The target is a probable chorismate pyruvate-lyase from Gammaproteobacteria.

Target sequence: MSFHFCTRIRNQSWVNLNPVPRNVNSVELRHWLLDEGSLTKRLKSLGRFSVEIINTGYGRPFLSEARVLGISTRQQVYIREVRLCVNGEALVKARSIIPRSTLTGPERQLLKLNSKPLGEYLFNHRCMHLGPIEVKQGQVDSSSLWGRRRVFSINRKPVLVSEFFLPAIQNHCE

Starting nanobody, numbered sequentially like the target: QVQLQESGGGLVQAGGSLRLSCAASGSLPSSYYAGWYRQAPGKQREFVAISGKRTTSYAGSVKGRFTISRDNAKNTVYLQMNSLEPEDTAVYYCNVYQNKKEYWGQGTQVTVSA

The two are predicted to dock like this:
Amino acid sequence: MSFHFCTRIRNQSWVNLNPVPRNVNSVELRHWLLDEGSLTKRLKSLGRFSVEIINTGYGRPFLSEARVLGISTRQQVYIREVRLCVNGEALVKARSIIPRSTLTGPERQLLKLNSKPLGEYLFNHRCMHLGPIEVKQGQVDSSSLWGRRRVFSINRKPVLVSEFFLPAIQNHCE
Amino acid sequence: QVQLQESGGGLVQAGGSLRLSCAASGSLPSSYYAGWYRQAPGKQREFVAISGKRTTSYAGSVKGRFTISRDNAKNTVYLQMNSLEPEDTAVYYCNVYQNKKEYWGQGTQVTVSA
Repeated sequence: MSFHFCTRIRNQSWVNLNPVPRNVNSVELRHWLLDEGSLTKRLKSLGRFSVEIINTGYGRPFLSEARVLGISTRQQVYIREVRLCVNGEALVKARSIIPRSTLTGPERQLLKLNSKPLGEYLFNHRCMHLGPIEVKQGQVDSSSLWGRRRVFSINRKPVLVSEFFLPAIQNHCE
Repeated sequence: QVQLQESGGGLVQAGGSLRLSCAASGSLPSSYYAGWYRQAPGKQREFVAISGKRTTSYAGSVKGRFTISRDNAKNTVYLQMNSLEPEDTAVYYCNVYQNKKEYWGQGTQVTVSA
């Protein structure tokens, strides 16, 4: 059975990261959310980095994802869901939404990433960001997770990346 | 207990520069975060810049214009602010996080006139 990426709190919307929401109670988490550098590079600095694939394939975006990408919820997108791990411990759950129009030309390589981190691809291609980082608190069972997302532009084509920080992240302050 | 004192604020015309300093009274461990926040009248305090051991991050509105740096020998954190705009007008606060404790300075006023 595939693990589903579900980090929703009822009646909450994505909000701009800055100013940081007051209910981000951990200073460590605040610093993880605020870091605009390569998440992959930062995770690699903590230990042995690895990517665990949860789900990849075509599907439909969530309503909030379609809105920030400016596409229809009926539009097929490529969905990539992974855990980013350090020393075998999952620290981040990531969900990437790649519109079909982005998967043209050189960016077709995004379909072939397998266990390679998307962040390295975006960083190596001098991607620009489109708009601010947004943050959201999600609730899955008894766990409360903070996530961030941003639309990136690669060769003027968008990719939405959402990253939810798992509880263990708070044990890793630089 | 660490105490933080900001200095270097003042009045400056748009396009000008200022350098803020934040002097710490106690020894600062090498594994700490130091940063700057600001609060304009009627707004919430917002992030400006942070410097960690291996990372430096800036708010999008200041990237390319502001530079955070530190002098560990002097226990001092700096914010170099170039190409100042009226929207940069705020009280600027120094922030240090070390040993699971967060410290804030009293703030220094920066006013950028058109």

Every structure here is computed, and every verdict on binding comes from a prediction about the interface, not from a measurement.

## Glutamine at 97

What happens if the nanobody's Tyr97, in CDR3, changes to Gln? The mutant is far less likely to bind, by the model. The tyrosine lies against the target's helical Val27, Glu28 and His31 and its loop residue Cys173, and hydrogen-bonds to Glu28. With glutamine, no reliable complex emerges. An amide can still hydrogen-bond, so the broad ring is probably what is missed.

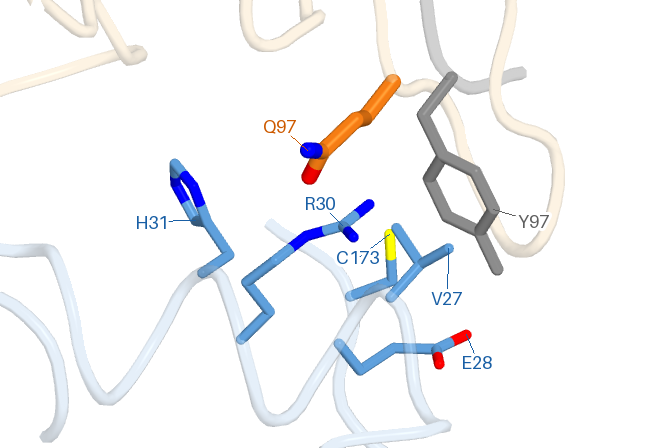
Tyr97 to Gln near the target's Val27, Glu28, His31 and Cys173, with the old side chain gray, the new one orange and target residues blue. The close-ups each come from a single predicted structure, whose polar contacts are dashed; the text counts only contacts that most of the models share.

## Leucine at 33

How does Tyr33 to Leu, in CDR1, fare? It is predicted to be very harmful. Tyr33 rests on the target's His31 and Cys173 and hydrogen-bonds to its Arg42, whereas the mutant has no dependable placement. Leucine is hydrophobic too, but it is shorter and lacks both the flat face and the hydroxyl, any of which may matter.

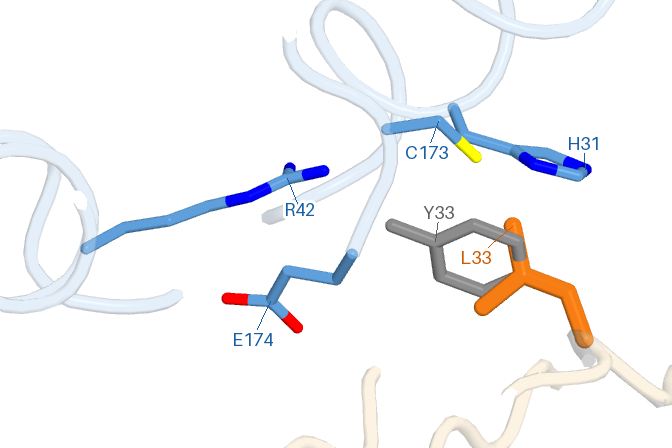
Tyr33 to Leu, laid onto the earlier pose, with the target's His31, Arg42, Cys173 and Glu174.

## Lysine at 97

And Tyr97 to Lys? By the model, binding becomes much less likely. Lysine could in principle pair with the target's Glu28, yet no convincing arrangement is found. A thin, flexible chain seems a poor replacement for a ring spread across Val27 and His31 of the target.

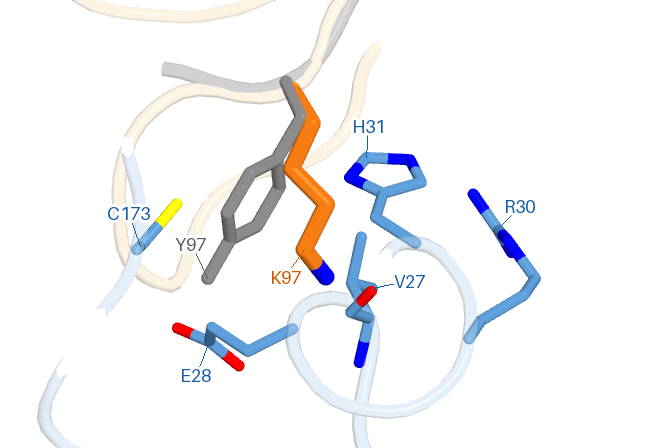
Tyr97 to Lys, superimposed on the earlier pose, near the target's Val27, Glu28, His31 and Cys173.

## Histidine at 100

What does Lys100 to His do in CDR3? This substitution is predicted to be strongly harmful. The lysine only grazes the target's Glu28, but the mutant cannot be placed with confidence. Losing a positive charge near that acid might contribute, though so faint a contact does not explain the size of the effect.

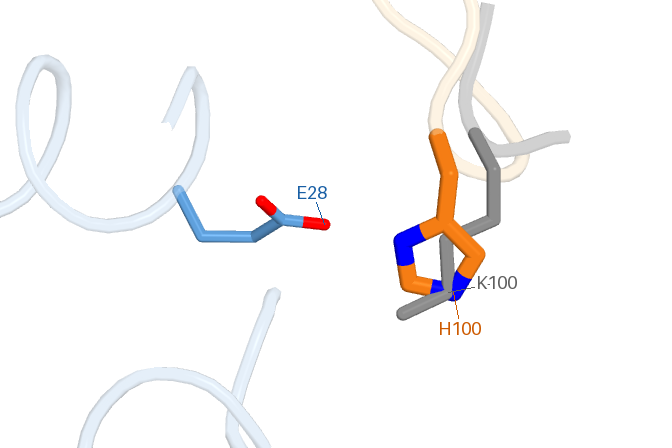
Lys100 to His, set on the earlier pose, with the target's Glu28.

## Positions 58, 97 and 102

What if Tyr58 to Lys in CDR2 joins Tyr97 to Gln and Glu102 to Asp in CDR3? The mutant is much less likely to bind, by the model, and its position on the target is uncertain. In the working design, still the starting sequence, Tyr58 brushes the target's Glu36, while Glu102 touches its Val27 and forms a salt bridge with its Arg30. Gln97 is already damaging alone, so we learn little about its companions.

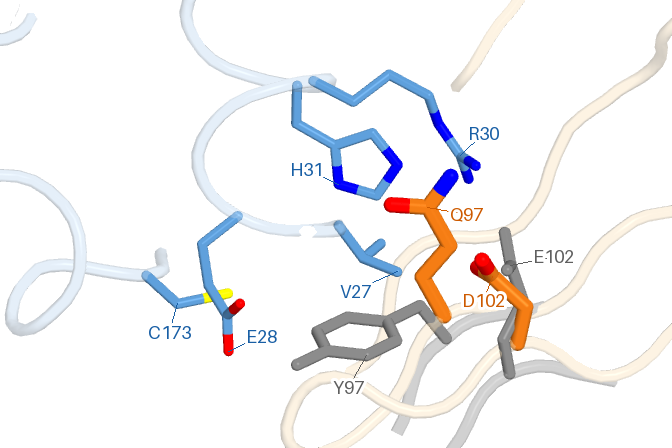
Tyr97 to Gln and Glu102 to Asp, laid onto the earlier pose, near the target's Val27, Glu28, Arg30 and His31.

## Asparagine at 58

What about Tyr58 to Asn by itself? The change is predicted to be very harmful, leaving no trustworthy complex. The tyrosine's marginal contact with the target's Glu36 cannot account for that. Perhaps the ring supports the nanobody's own structure, but this is conjecture.

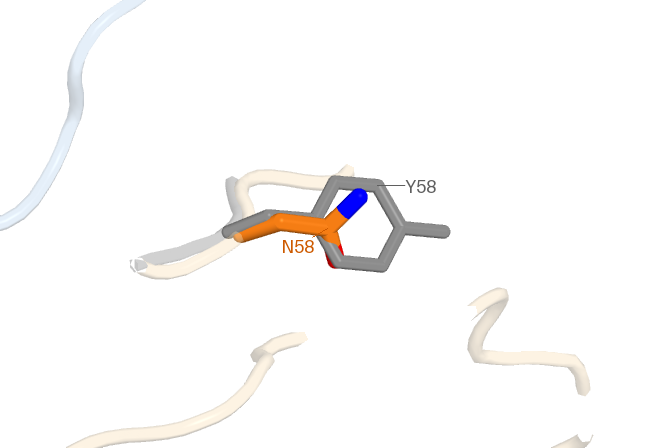
Tyr58 to Asn on the earlier pose, with no target residue close enough to draw.

## Lysine at 54

Does Arg54 to Lys, in CDR2, make a difference? It is predicted to be helpful. Arginine forms a salt bridge with Glu174, the target's last residue, while lysine keeps the charge but merely skims the target's Ser45. The contacts do not explain the gain, although they suggest this bridge is dispensable. The working design now carries Lys54.

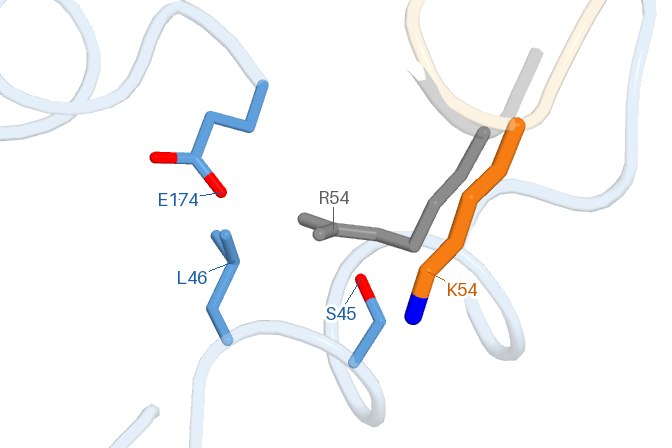
Arg54 to Lys, with the target's Ser45, Leu46 and Glu174.

## Positions 57, 58 and 97

How do Ser57 to Arg and Tyr58 to Phe, both in CDR2, fare with Tyr97 to Lys? Together they make binding far less likely, by the model. Ser57 hydrogen-bonds to the backbone of the target's Glu36 in the working design, and the mutant yields no credible pose to compare. Lys97 could explain the loss by itself, so the other substitutions remain unjudged.

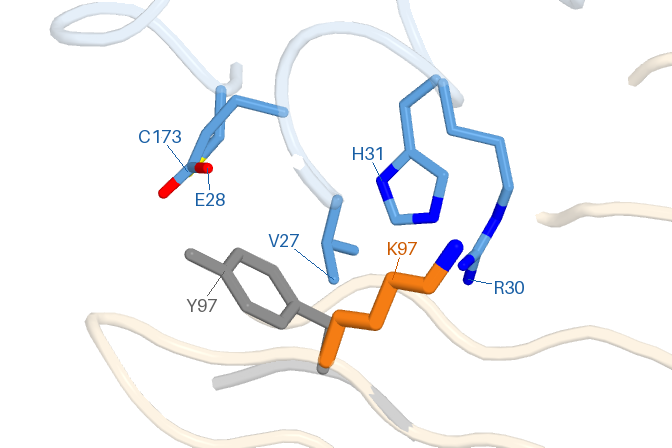
Tyr97 to Lys from this mutant, laid onto the earlier pose, near the target's Val27, Glu28, His31 and Cys173.

## Aspartate at 102

What does Glu102 to Asp do alone? It is predicted to be severely harmful, and the complex no longer settles reliably. Aspartate keeps the negative charge but is one methylene shorter. Reach is the likely issue, since glutamate both lies against the target's Val27 and pairs with Arg30 on the same helix.

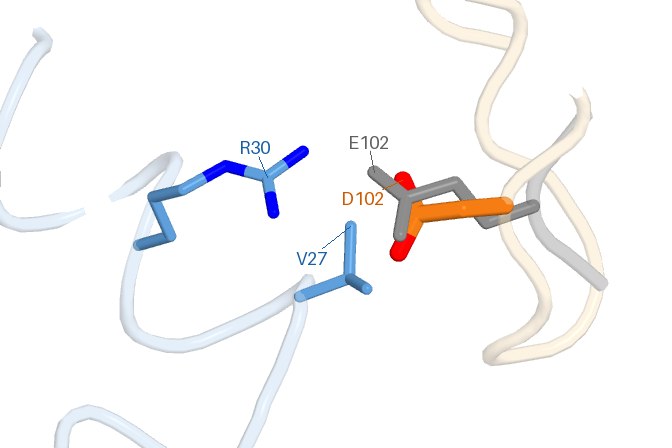
Glu102 to Asp, superimposed on the earlier pose, with the target's Val27 and Arg30.

## Positions 52, 57 and 97

Suppose we combine Gly52 to Ser and Ser57 to Val, in CDR2, with Tyr97 to Lys: what then? The mutant is far less likely to bind, by the model. The pose shifts. Ser52 reaches the target's Glu174, where glycine had no steady contact, and Val57 meets its His31, Leu34 and Asp35. Lys97 forms a salt bridge with the target's Glu28 but lacks the tyrosine's contacts with His31 and Cys173, and the nanobody's Thr55 loses its hydrogen bond to Asp35. Blame cannot be divided, but the new bridge does not rescue the mutant.

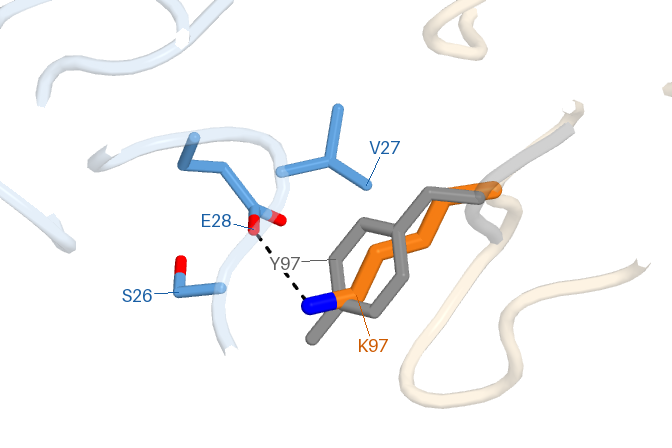
Tyr97 to Lys, with the old binder laid onto the new pose, beside the target's Ser26, Val27 and Glu28.

## Tryptophan at 33

How about Tyr33 to Trp? This is predicted to be very harmful, with no believable pose. In the working design, Tyr33 fits among the target's His31, Cys173 and Glu174, hydrogen-bonding to Arg42 and the Glu174 backbone. Tryptophan is bulkier and has no hydroxyl. Taken with leucine, it suggests that this site wants tyrosine's particular shape or polarity.

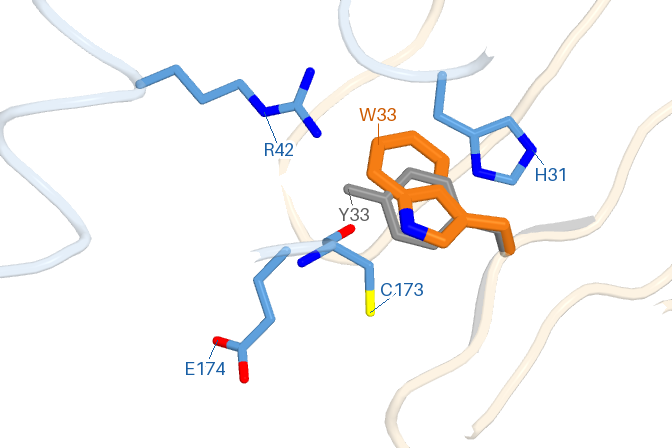
Tyr33 to Trp, set on the earlier pose, among the target's His31, Arg42, Cys173 and Glu174.

## Positions 52, 55 and 57

What comes of Gly52 to Asn, Thr55 to His and Ser57 to Val, all in CDR2? The mutant is more likely to bind, by the model, and becomes the working design.

Asn52 touches the target's Glu174 and hydrogen-bonds to its backbone. His55 keeps threonine's hydrogen bond to the target's Asp35, adds packing against His31 and Arg42, and bonds to His31 through a backbone atom. Val57 trades serine's bond to the target's Glu36 for contact with His31, Leu34 and Asp35. As the pose shifts, the nanobody's Tyr33 gives up Arg42 and Glu174 and reaches Val27 and Glu28. Fuller coverage of the target's helices may be the benefit, but no single substitution can claim it.

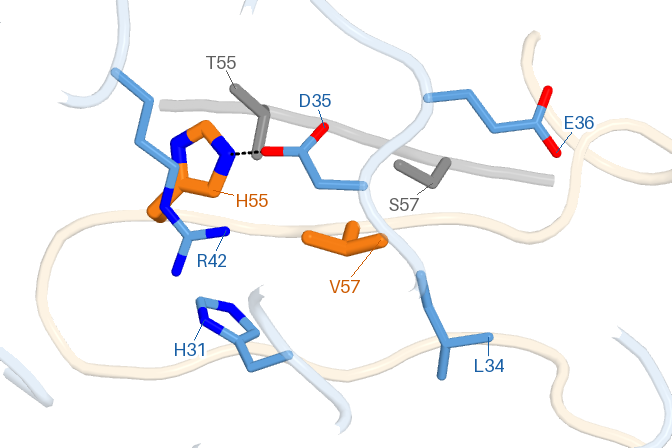
Ser57 to Val and Thr55 to His, with the target's His31, Leu34, Asp35, Glu36 and Arg42.

## Arginine at 53

Does Lys53 to Arg, in CDR2, matter? It is predicted to be harmless, with no real gain, so the working design keeps lysine. Arginine turns a glancing contact with the target's Glu174 into a salt bridge. Chain ends are often mobile and exposed to water, which may be why pairing with this one is worth so little.

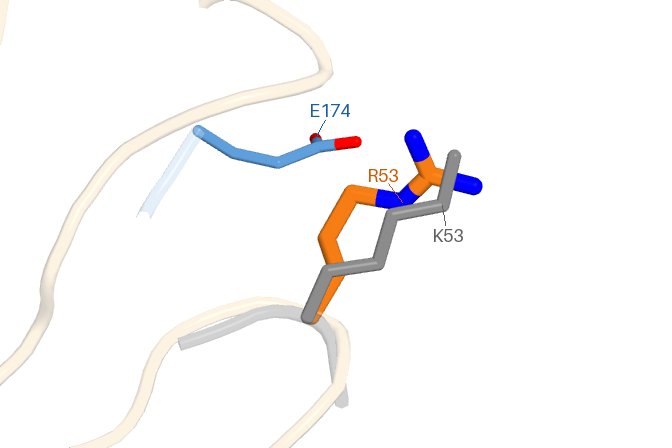
Lys53 to Arg, with the target's Glu174.

## Positions 51, 52 and 97

What follows from Ser51 to Tyr and Asn52 to Arg, in CDR2, plus Tyr97 to Phe? Binding is much less likely, by the model, and no firm pose appears. Ser51 just reaches the target's His31, Asn52 bonds to its Glu174 backbone, and Tyr97 covers its Val27 and Glu28. The larger CDR2 side chains may crowd the interface, or the tyrosine hydroxyl may be missed; this mutant cannot tell us which.

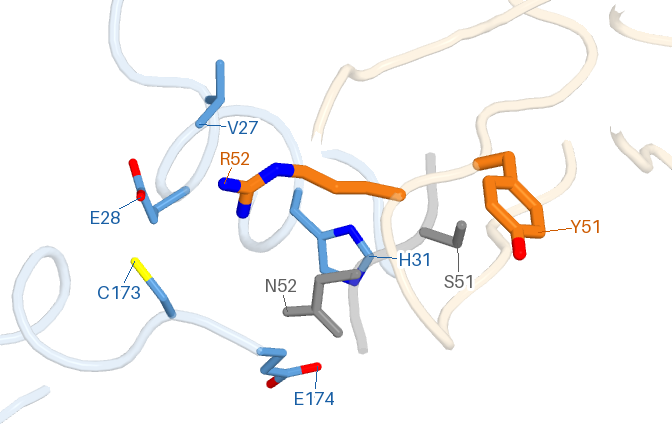
Asn52 to Arg and Ser51 to Tyr, near the target's Val27, Glu28, His31, Cys173 and Glu174.

## Phenylalanine at 50

And Ile50 to Phe, in CDR2? The substitution is predicted to be helpful, and it is carried forward. Isoleucine contacts the target's Arg30 and His31, while phenylalanine concentrates on His31, plausibly a good partner for a flat ring.

The pose also moves. The nanobody's framework residues Gln44 and Glu46 gain contact with the target's Arg22 and Pro19, respectively, and Tyr97 recovers its hydrogen bond to the target's Glu28. Meanwhile Tyr33 leaves Val27 and Glu28, and Asn52 stops packing against Glu174. The benefit may lie in this overall reseating.

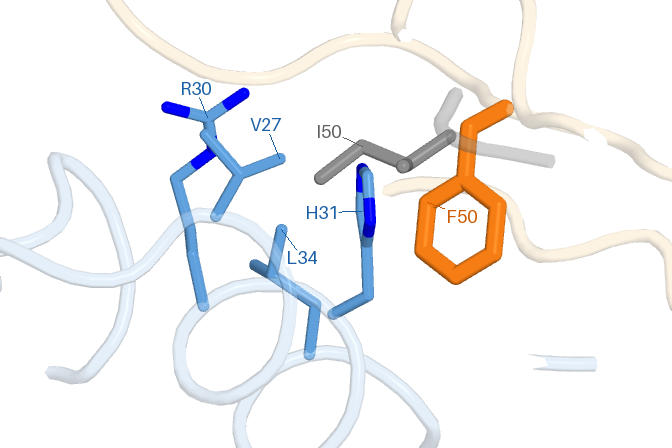
Ile50 to Phe, with the target's Val27, Arg30, His31 and Leu34.

## Tyrosine at 95

What does Asn95 to Tyr do at the base of CDR3? It is predicted to be very harmful. Asparagine hardly touches the target's Arg30, and tyrosine hydrogen-bonds to it. However, the pose shifts and the nanobody's Tyr97 loses its packing against the target's Glu28. The added bulk seems to disturb more than the new bond repays.

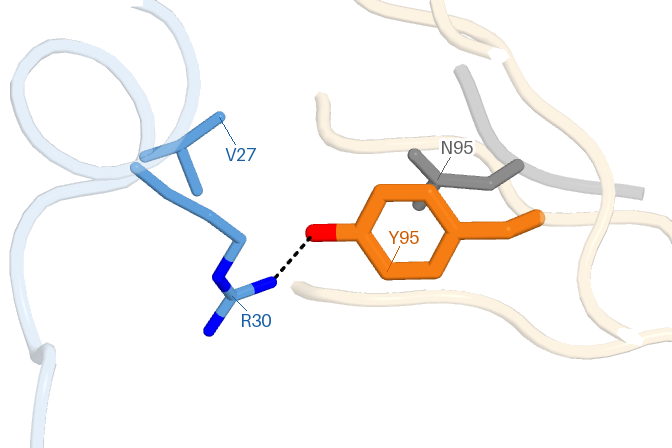
Asn95 to Tyr, with the target's Val27 and Arg30.

## Positions 31, 54 and 57

How does Ser31 to Tyr in CDR1 fare alongside Lys54 to Arg and Val57 to Thr? The mutant is far less likely to bind, by the model, and has no secure placement. Beforehand, Ser31 grazes the target's Glu174, Lys54 has no lasting contact, and Val57 leans on the target's Asp35. Restoring arginine reverses an earlier gain, but added bulk at 31 or polarity at 57 could also contribute.

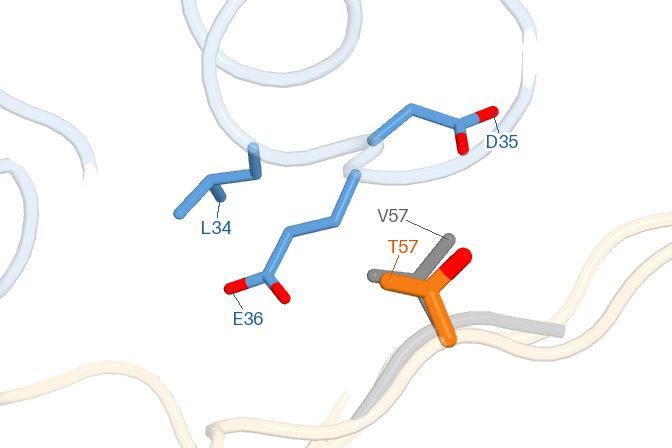
Val57 to Thr, laid onto the earlier pose, with the target's Leu34, Asp35 and Glu36.

## What does this target want?

The best design overall carries Ile50 to Phe, Gly52 to Asn, Arg54 to Lys, Thr55 to His and Ser57 to Val. By the model, it is far more likely to bind than the starting nanobody, and its interface is confidently predicted.

Final sequence: QVQLQESGGGLVQAGGSLRLSCAASGSLPSSYYAGWYRQAPGKQREFVAFSNKKHTVYAGSVKGRFTISRDNAKNTVYLQMNSLEPEDTAVYYCNVYQNKKEYWGQGTQVTVSA

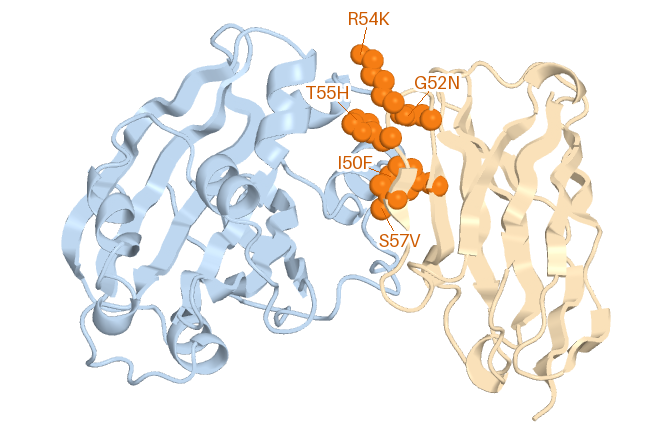
The final complex, with the target pale blue, the binder pale orange and side chains that differ from the start as orange spheres.

The predictions favor aromatic rings against the target's helix around His31: Tyr97 on Val27 and Glu28, with a hydrogen bond to the latter, Tyr33 on His31 and Cys173, and Phe50 on His31. They favor an acid of glutamate's length at binder position 102, facing the target's Arg30, which the framework's Tyr37 also hydrogen-bonds. Binder residues Gln44, Glu46 and Phe47, never varied, meet the target's Asn18, Pro19, Arg22 and Leu34. In CDR2, Lys54 is preferred to arginine, while Asn52, His55 against the target's Arg42, and Val57 against its Asp35 are supported only as a group.

The predictions argue against replacing Tyr33 or Tyr97, shortening Glu102 or putting a bulky ring at 95. They also favor keeping Tyr58 and Lys100, despite their faint contacts. A salt bridge to the target's Glu174 brings no predicted advantage, and a new polar contact seems a poor trade for lost packing against the helix.